Substitutions in an antibody Fv against ribosomal protein uS8

The antibody covered a mixed surface on bacterial small ribosomal subunit protein uS8. A protruding loop lay at its centre, with a largely hydrophobic patch of helix and strand to one side and a helix bearing arginines to the other. All structures and binding effects described here came from computation, with nothing measured.

Target sequence: MMVKDPISNFIVKLLNAGKAGKPTVLMSYSKHVAAIAEVLQKEGFLASVERKGKKPAKHLEVVIAFNEQKQSKINGVDRISKPSRRVYEQSKHLHPVMNGLGRLILSTPRGIMTDRTARKERVGGELLFKIW

Starting Fv: VH: EVQLVESGGGLVQPGGSLRLSCATSGFTFSNYVMSWVRQPPGKALEWLGFITDKARGETTEYSASVKGRFSISRDNSQSILYLQMNTLRAEDSATYYCARINLYTPEMDYWGQGTSVTVSS VL: DIVMTQSPSSLAVSAGEKVTMSCKSSQSLQLSYNKINILAWYQQKPGQSPKLLIYWASNRESGVPDRFTGSGSGTDFTLTINGVQAEDLAVYYCKQPVRGNTFGGGTKLELK

Folding the sequences together gives this model.
């Protein structure tokens, strides 16, 4: 019995496309994944996030950020909370990821945010994944 | 050639302050997370903190042992990393190293030669 | 916090012998998807600054001789030196960078 995990599908697609040097990734639109993508853009992992198409065929088009050496700015991802096992944490227990090169992405009552934003706003939530 | 050179160490009284510098060359300093590590004589290495690159906002994190007393800063125009040490104690006596964080691994791939700090009356 | 425990604290061997030393972490250092273990080994020769030897548990840094081999996964890691040479006299530290940075206590290698 396979458990659906659109977040894992998204972040694995980003990692794989970046490794292949393919900057553009297309996904079926989802409000949740779009919110995650917007945070990743704000943090510099994605160059752009655009919603395209009309219902029911809506798409999310994301462009991976690359450095001046044409290397993807996404070096790795690590899925934490899964549909089969959810993981939650208080803001005071959040720590920097990979010497500050990474971010922990959370789902909180105030929306999708990073570990840095969650500590600043003193909100906890579900730990979705790490990215760096 | 990547080089890191610490300076500013010396003898200081307990309760005193000292600022260490780490002059860097051979890489684009503003693109790298930088770190300080110390080693008391005859003892293990101890991480002190890091400061992120320019694009990540130059944010800092500290180990519990120095948080509130030490601060890390950087001058990206001069490619210099700083460690400001306040309220110094005898247990702060150590060799202090700066290190560059590799953007990929993220390990300390280049280290300076160290500068010695002695805290005694 | 992730605690790193190294053993033994010191060991003495004859030149040409095989050496192993242990590093244990209080939490798994293995990533979910690609199973990479984020664990490094550093060498510090007498009077010198530390030098990165191994990253991701088993990858040698550029210029590191192939007699140095890192292995292990999860919480248990080993550094092996196959055919110890005089220039290998040093203290060896393991370190994790996943959550802060934590060095082990070190293993000092001496020649008999």
């Amino acid at each position: 019995m396979m458990v659906k995990d659109p977040i894992s599908n998204f972040i694995v697609k980003l990692l794989n496309a970046g490794k292949a040097g393919k900057p553009t990734v297309l996904m079926s639109y989802s409000k949740h994944v779009a919110a995650i993508a917007e945070v990743l853009q704000k943090e510099g992992f994605l160059a752009s996030v655009e919603r395209k198409g009309k219902k029911p065929a809506k798409h999310l088009e994301v462009v991976i950020a690359f450095n001046e050496q044409k290397q993807s700015k996404i070096n790795g991802v690590d899925r934490i909370s899964k549909p089969s096992r959810r993981v939650y944490e208080q803001s005071k227990h959040l720590h920097p990821v990979m010497n500050g090169l990474g971010r922990l992405i959370l789902s909180t009552p105030r929306g999708i945010m990073t570990d840095r934003t969650a500590r600043k706003e003193r909100v906890g939530g579900e730990l979705l994944f790490k990215i760096w | 050639e990547v080089q890191l050179v610490e300076s500013g160490g010396g003898l200081v009284q307990p309760g005193g302050s000292l600022r260490l510098s780490c002059a860097t060359s051979g890489f684009t300093f503003s693109n790298y997370v930088m770190s300080w590590v110390r080693q008391p004589p005859g003892k293990a290495l101890e991480w002190l903190g890091f400061i992120t690159d320019k694009a990540r906002g130059e944010t800092t994190e500290y180990s519990a042992s120095v948080k509130g007393r030490f601060s890390i800063s950087r001058d990206n125009s001069q490619s210099i990393l700083y460690l400001q040490m306040n309220t110094l104690r005898a247990e702060d006596s150590a060799t202090y190293y700066c290190a560059r964080i590799n953007l990929y691994t993220p390990e300390m791939d280049y280290w300076g030669q160290g500068t010695s700090v002695t805290v005694s009356s | 916090d992730i605690v790193m425990t190294q053993s033994p604290s010191s060991l003495a061997v004859s030149a040409g012998e095989k050496v192993t030393m242990s590093c244990k972490s209080s939490q798994s250092l293995q990533l979910s998807y690609n199973k990479i273990n984020i664990l490094a080994w550093y060498q510090q020769k007498p009077g010198q600054s530390p030098k990165l030897l191994i990253y991701w548990a088993s990858n040698r840094e550029s210029g590191v001789p192939d007699r140095f081999t890192g292995s292990g996964s999860g919480t248990d890691f080993t550094l092996t030196i196959n055919g110890v040479q005089a220039e290998d006299l040093a203290v060896y530290y393991c370190k994790q960078p996943v959550r802060g940075n934590t060095f082990g206590g070190g293993t000092k290698l001496e020649l008999k």

Numbering runs sequentially along each chain. Antibody residues are marked heavy or light, and all others belong to the target. Each mutant was made from, and compared with, the working design, the best one up to that point.

The first mutant changed heavy proline 106 to arginine, light tyrosine 33 to methionine and light glycine 100 to alanine. The proline had rested on Met98 and Leu101, its backbone hydrogen-bonded to Asn99. The tyrosine had bonded to Ser8 and covered Ile11, Val12, Val77 and Arg79, while the glycine grazed Pro96 and Asn99. Together these substitutions were predicted to weaken binding greatly. No reliable bound arrangement emerged, so the cause could not be located.

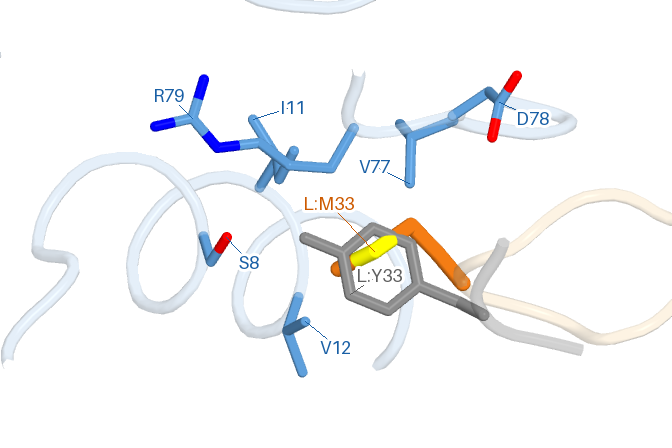
Light tyrosine 33 to methionine near Ser8, Ile11, Val12 and Val77, with the old side chain gray, the new one orange and target residues blue. These views use one predicted model apiece and draw its polar contacts as dashes; only those that persist from model to model count as bonds in the text.

Heavy isoleucine 101, which lay against Asn99, was next changed to leucine. Predicted binding was essentially unchanged, and the isoleucine stayed. Leucine made the same contact, while the backbone hydrogen bonding to Asn99 shifted from heavy Pro106 to light Pro97 and light Gly100. Either branching pattern apparently fitted.

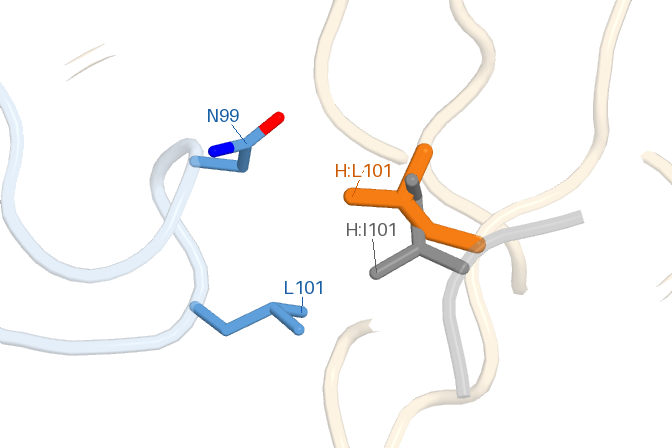
Heavy isoleucine 101 to leucine, with Asn99 and Leu101.

Heavy threonine 59, in CDR-H2, leaned on Arg116 and was changed to aspartate. This was predicted to strengthen binding, and it entered the working design. The aspartate kept the contact and added a salt bridge, so pairing opposite charges was the likely benefit.

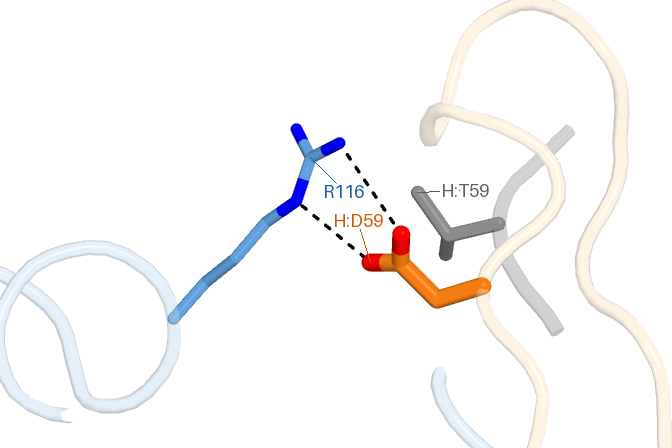
Heavy threonine 59 to aspartate beside Arg116.

Another mutant combined light asparagine 34 to serine with light proline 97 to arginine. The asparagine had only brushed Leu15 and Lys19, and the proline Met98 and Asn99. The pair was predicted to weaken binding and was dropped. The serine's backbone bonded to Asp78, but the arginine found no firm partner, light Ser32 lost a hydrogen bond to Asp78, and light Val98 left Met98. Either substitution might have unsettled these loops.

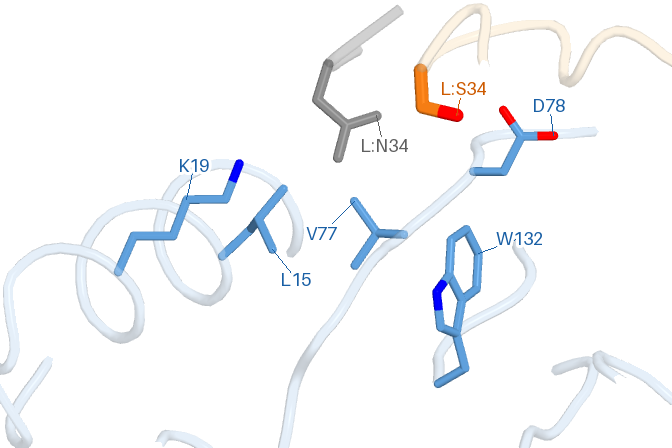
Light asparagine 34 to serine, with Leu15, Lys19 and Asp78.

Heavy valine 33 to leucine altered a CDR-H1 residue that sat against Leu101. A large weakening of binding was predicted, so valine remained. The leucine reached Gly100 as well as Leu101, yet light Val98 lost its hold on Met98. The longer side chain probably crowded the central loop, although the contacts alone hardly explained so large an effect.

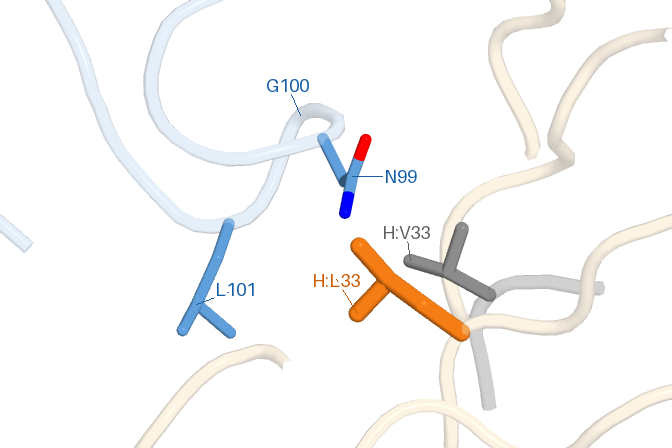
Heavy valine 33 to leucine beside Gly100 and Leu101.

Heavy phenylalanine 50 to methionine came with heavy isoleucine 101 to phenylalanine and light glycine 100 to asparagine. The original phenylalanine had spanned Pro96, Asn99 and Gly100; the isoleucine met Asn99, which the glycine just grazed. This mutant was predicted to weaken binding severely and was discarded. It gave no trustworthy model of the complex, though added bulk around Asn99 was a plausible cause.

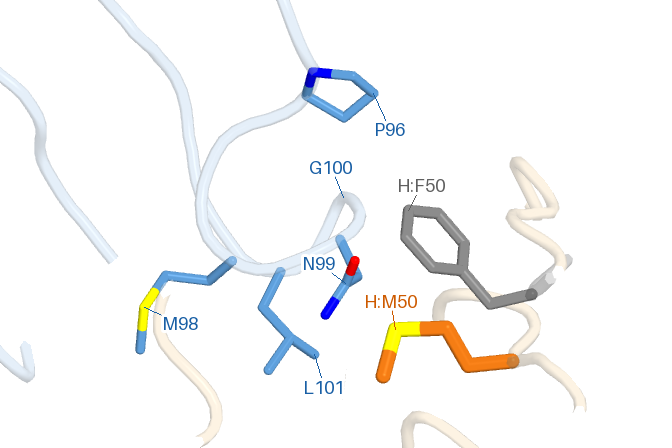
Heavy phenylalanine 50 to methionine, with Pro96, Asn99 and Gly100.

The next mutant carried heavy tyrosine 104 to phenylalanine, light glutamate 61 to alanine and light arginine 99 to lysine. The tyrosine had lain against Asn75, the glutamate had no lasting contact, and the arginine had touched and hydrogen-bonded to His95. The combination was predicted to weaken binding and was set aside. Phenylalanine only skimmed Asn75, and alanine stayed clear of the target. Lysine still touched His95 but without the hydrogen bond, which may have accounted for the loss.

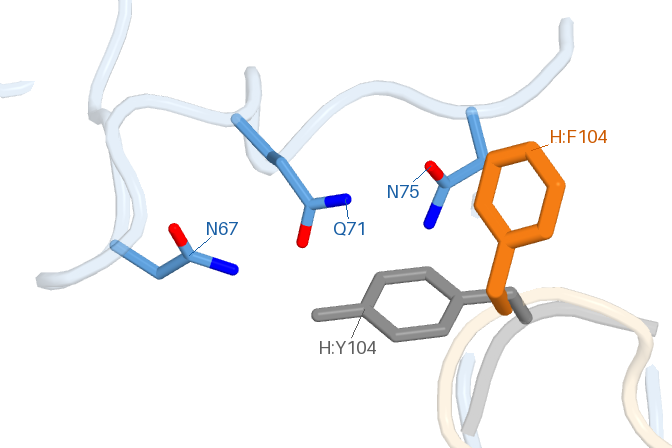
Heavy tyrosine 104 to phenylalanine near Asn67, Gln71 and Asn75.

Heavy aspartate 59 to threonine was then combined with heavy proline 106 to alanine and light tyrosine 33 to phenylalanine. The old residues had engaged, respectively, Arg116, the central loop, and Ser8 with the hydrophobic patch. The prediction was for weaker binding, and the working design stood. Threonine gave up the salt bridge, alanine no longer reached Leu101, and phenylalanine covered the patch without bonding to Ser8. The salt bridge, having helped on its own, was the clearest suspect.

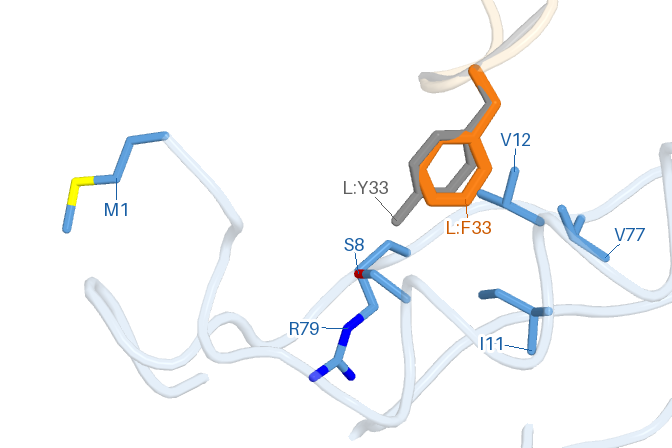
Light tyrosine 33 to phenylalanine, with Ser8, Ile11, Val12, Val77 and Arg79.

Heavy glycine 57 to serine and heavy aspartate 59 to asparagine both concerned Arg116, which the glycine had brushed and the aspartate had paired with. They were predicted to weaken binding sharply, and neither was kept. Asparagine offered only a neutral hydrogen bond, and serine made no stable contact. Since uncharged threonine had been less costly, replacing the flexible glycine may also have strained CDR-H2.

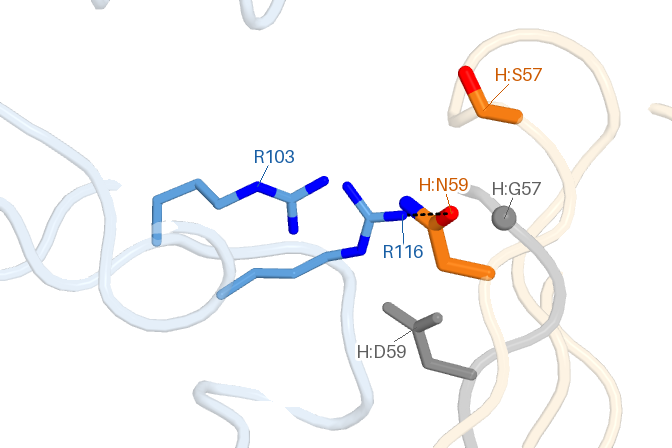
Heavy aspartate 59 to asparagine and heavy glycine 57 to serine, with Arg103 and Arg116.

Light arginine 99, the hydrogen-bonding partner of His95, was changed by itself to proline. This substitution was predicted to weaken binding, so arginine stayed. Proline touched His95 without bonding to it, and the backbone link between light Val98 and Met98 disappeared. As with lysine, mere contact with the histidine seemed insufficient.

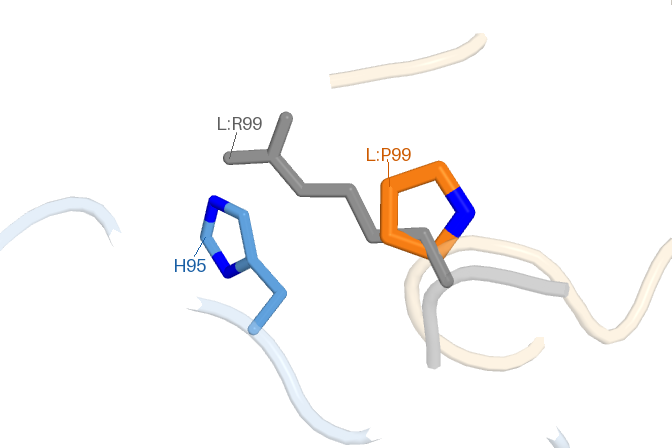
Light arginine 99 to proline beside His95.

Heavy tyrosine 104 to phenylalanine returned, now with light proline 97 to leucine. The tyrosine had rested on Asn75, and the proline had scarcely reached Met98 and Asn99. The pair was predicted to strengthen binding and became the working design. Phenylalanine made little contact, whereas leucine settled against Asn99, perhaps filling spare room. Heavy Arg56 bonded to the Leu101 backbone, and heavy Glu61 formed a salt bridge with Arg119 that came and went between models. Light Val98 left Met98, so that contact was evidently dispensable.

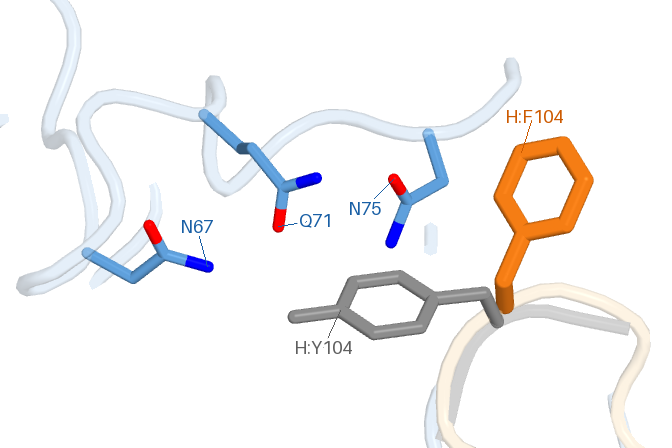
Heavy tyrosine 104 to phenylalanine, shown with Asn67, Gln71 and Asn75.

Light leucine 97, lying against Asn99, was then changed to proline alone. Binding was predicted to weaken, and leucine was retained. Proline made only glancing contact, and the new bonds from heavy Arg56 and heavy Glu61 vanished. This isolated the leucine as a contributor, probably through a closer fit to the central loop.

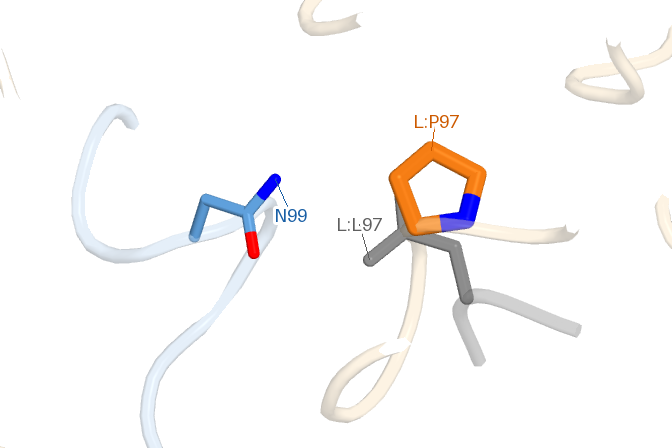
Light leucine 97 to proline beside Asn99.

Heavy leucine 103 to glutamine, heavy threonine 105 to asparagine and light tyrosine 33 to phenylalanine followed. The leucine had grazed Asn75 and Leu101, the threonine had no persistent contact, and the tyrosine now lay on Val12, Leu15 and Val77. The set was predicted to strengthen binding and was carried forward. The glutamine's backbone bonded to Asn75, while the asparagine remained free. Phenylalanine spread across Ser8, Ile11, Val12, Val77, Asp78 and Arg79, its backbone bonding to Asp78 as light Ser32 let go. The ring may have seated better here, but it had also appeared in a mutant with weaker predicted binding, and credit could not be assigned.

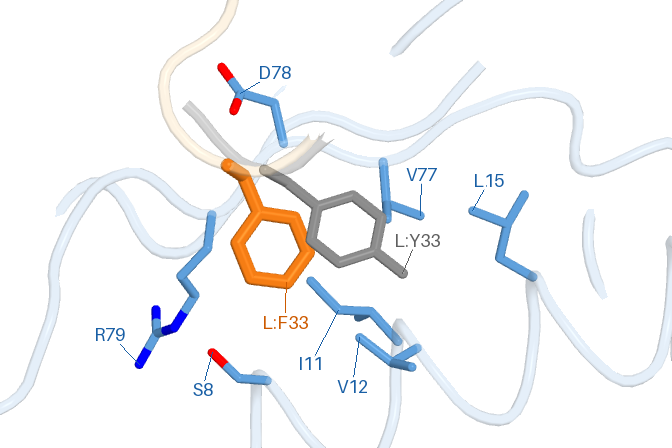
Light tyrosine 33 to phenylalanine among Ser8, Ile11, Val12, Leu15, Val77, Asp78 and Arg79.

Heavy phenylalanine 50 to asparagine was paired with light serine 32 to arginine. The ring had covered Pro96, Asn99 and Gly100, and the serine was just within reach of Asp78 and Arg79. Little change in binding was predicted, and neither was adopted. Asparagine hydrogen-bonded to Asn99, while arginine approached the like charge of Arg85. The new bond may have offset the lost packing and the repulsion.

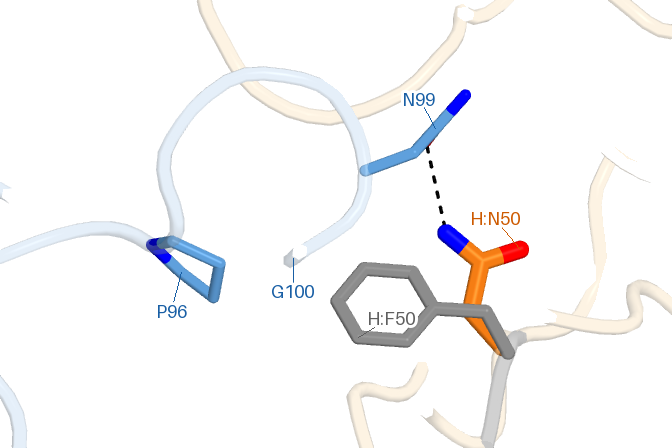
Heavy phenylalanine 50 to asparagine, with Pro96, Asn99 and Gly100.

Heavy threonine 52 to asparagine was tested with light leucine 31 to tyrosine and light asparagine 34 to phenylalanine. The threonine had touched Gly100, the leucine Asp78 and Trp132, and the asparagine had bonded to the Val77 backbone. These substitutions were predicted to strengthen binding, and all were kept. Heavy Asn52 added a hydrogen bond to the Gly100 backbone, light Tyr31 extended to Met98 and Lys130, and light Phe34 rested on Leu15. Broader aromatic coverage and the new bond could each have helped.

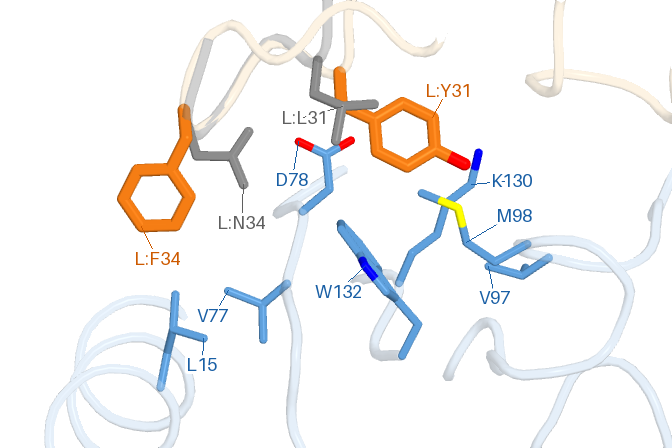
Light leucine 31 to tyrosine and light asparagine 34 to phenylalanine, with Leu15, Val77, Asp78, Met98, Lys130 and Trp132.

That mutant was the best overall, with a confidently modelled interface and far stronger predicted binding than the start. It carried heavy Asn52, Asp59, Gln103, Phe104 and Asn105, and light Tyr31, Phe33, Phe34 and Leu97.

Final Fv: VH: EVQLVESGGGLVQPGGSLRLSCATSGFTFSNYVMSWVRQPPGKALEWLGFINDKARGEDTEYSASVKGRFSISRDNSQSILYLQMNTLRAEDSATYYCARINQFNPEMDYWGQGTSVTVSS VL: DIVMTQSPSSLAVSAGEKVTMSCKSSQSLQYSFFKINILAWYQQKPGQSPKLLIYWASNRESGVPDRFTGSGSGTDFTLTINGVQAEDLAVYYCKQLVRGNTFGGGTKLELK

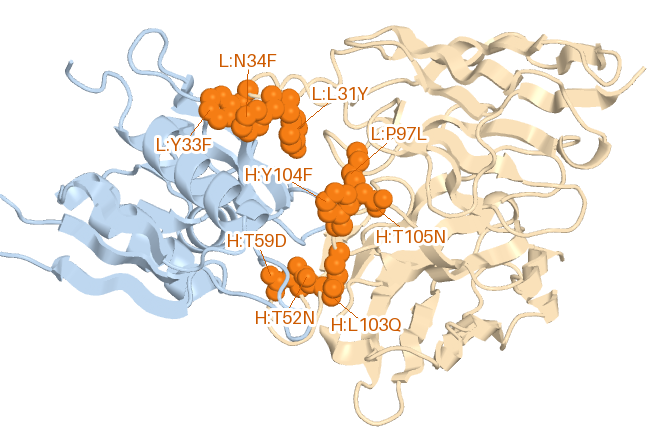
The final complex, with the target pale blue, the antibody pale orange and side chains that differ from the start as orange spheres.

The predictions favored a close fit around the target loop from His95 to Leu101. Compact heavy Val33 and heavy Pro106 met Leu101, light Leu97 met Asn99, and light Arg99 hydrogen-bonded to His95, with heavy Asn52 and heavy Arg56 bonding to the loop's backbone. Arg116 called for an acidic side chain at heavy 59, beside heavy Glu61 facing Arg119. Aromatic rings at light 31, 33 and 34 suited the surface around Ile11, Val12, Leu15, Val77 and Trp132, though their support came only from combined substitutions. The predictions argued against leucine at heavy 33, a neutral residue at heavy 59, and proline at light 97 or 99, and less certainly against replacing heavy Gly57 or crowding Asn99.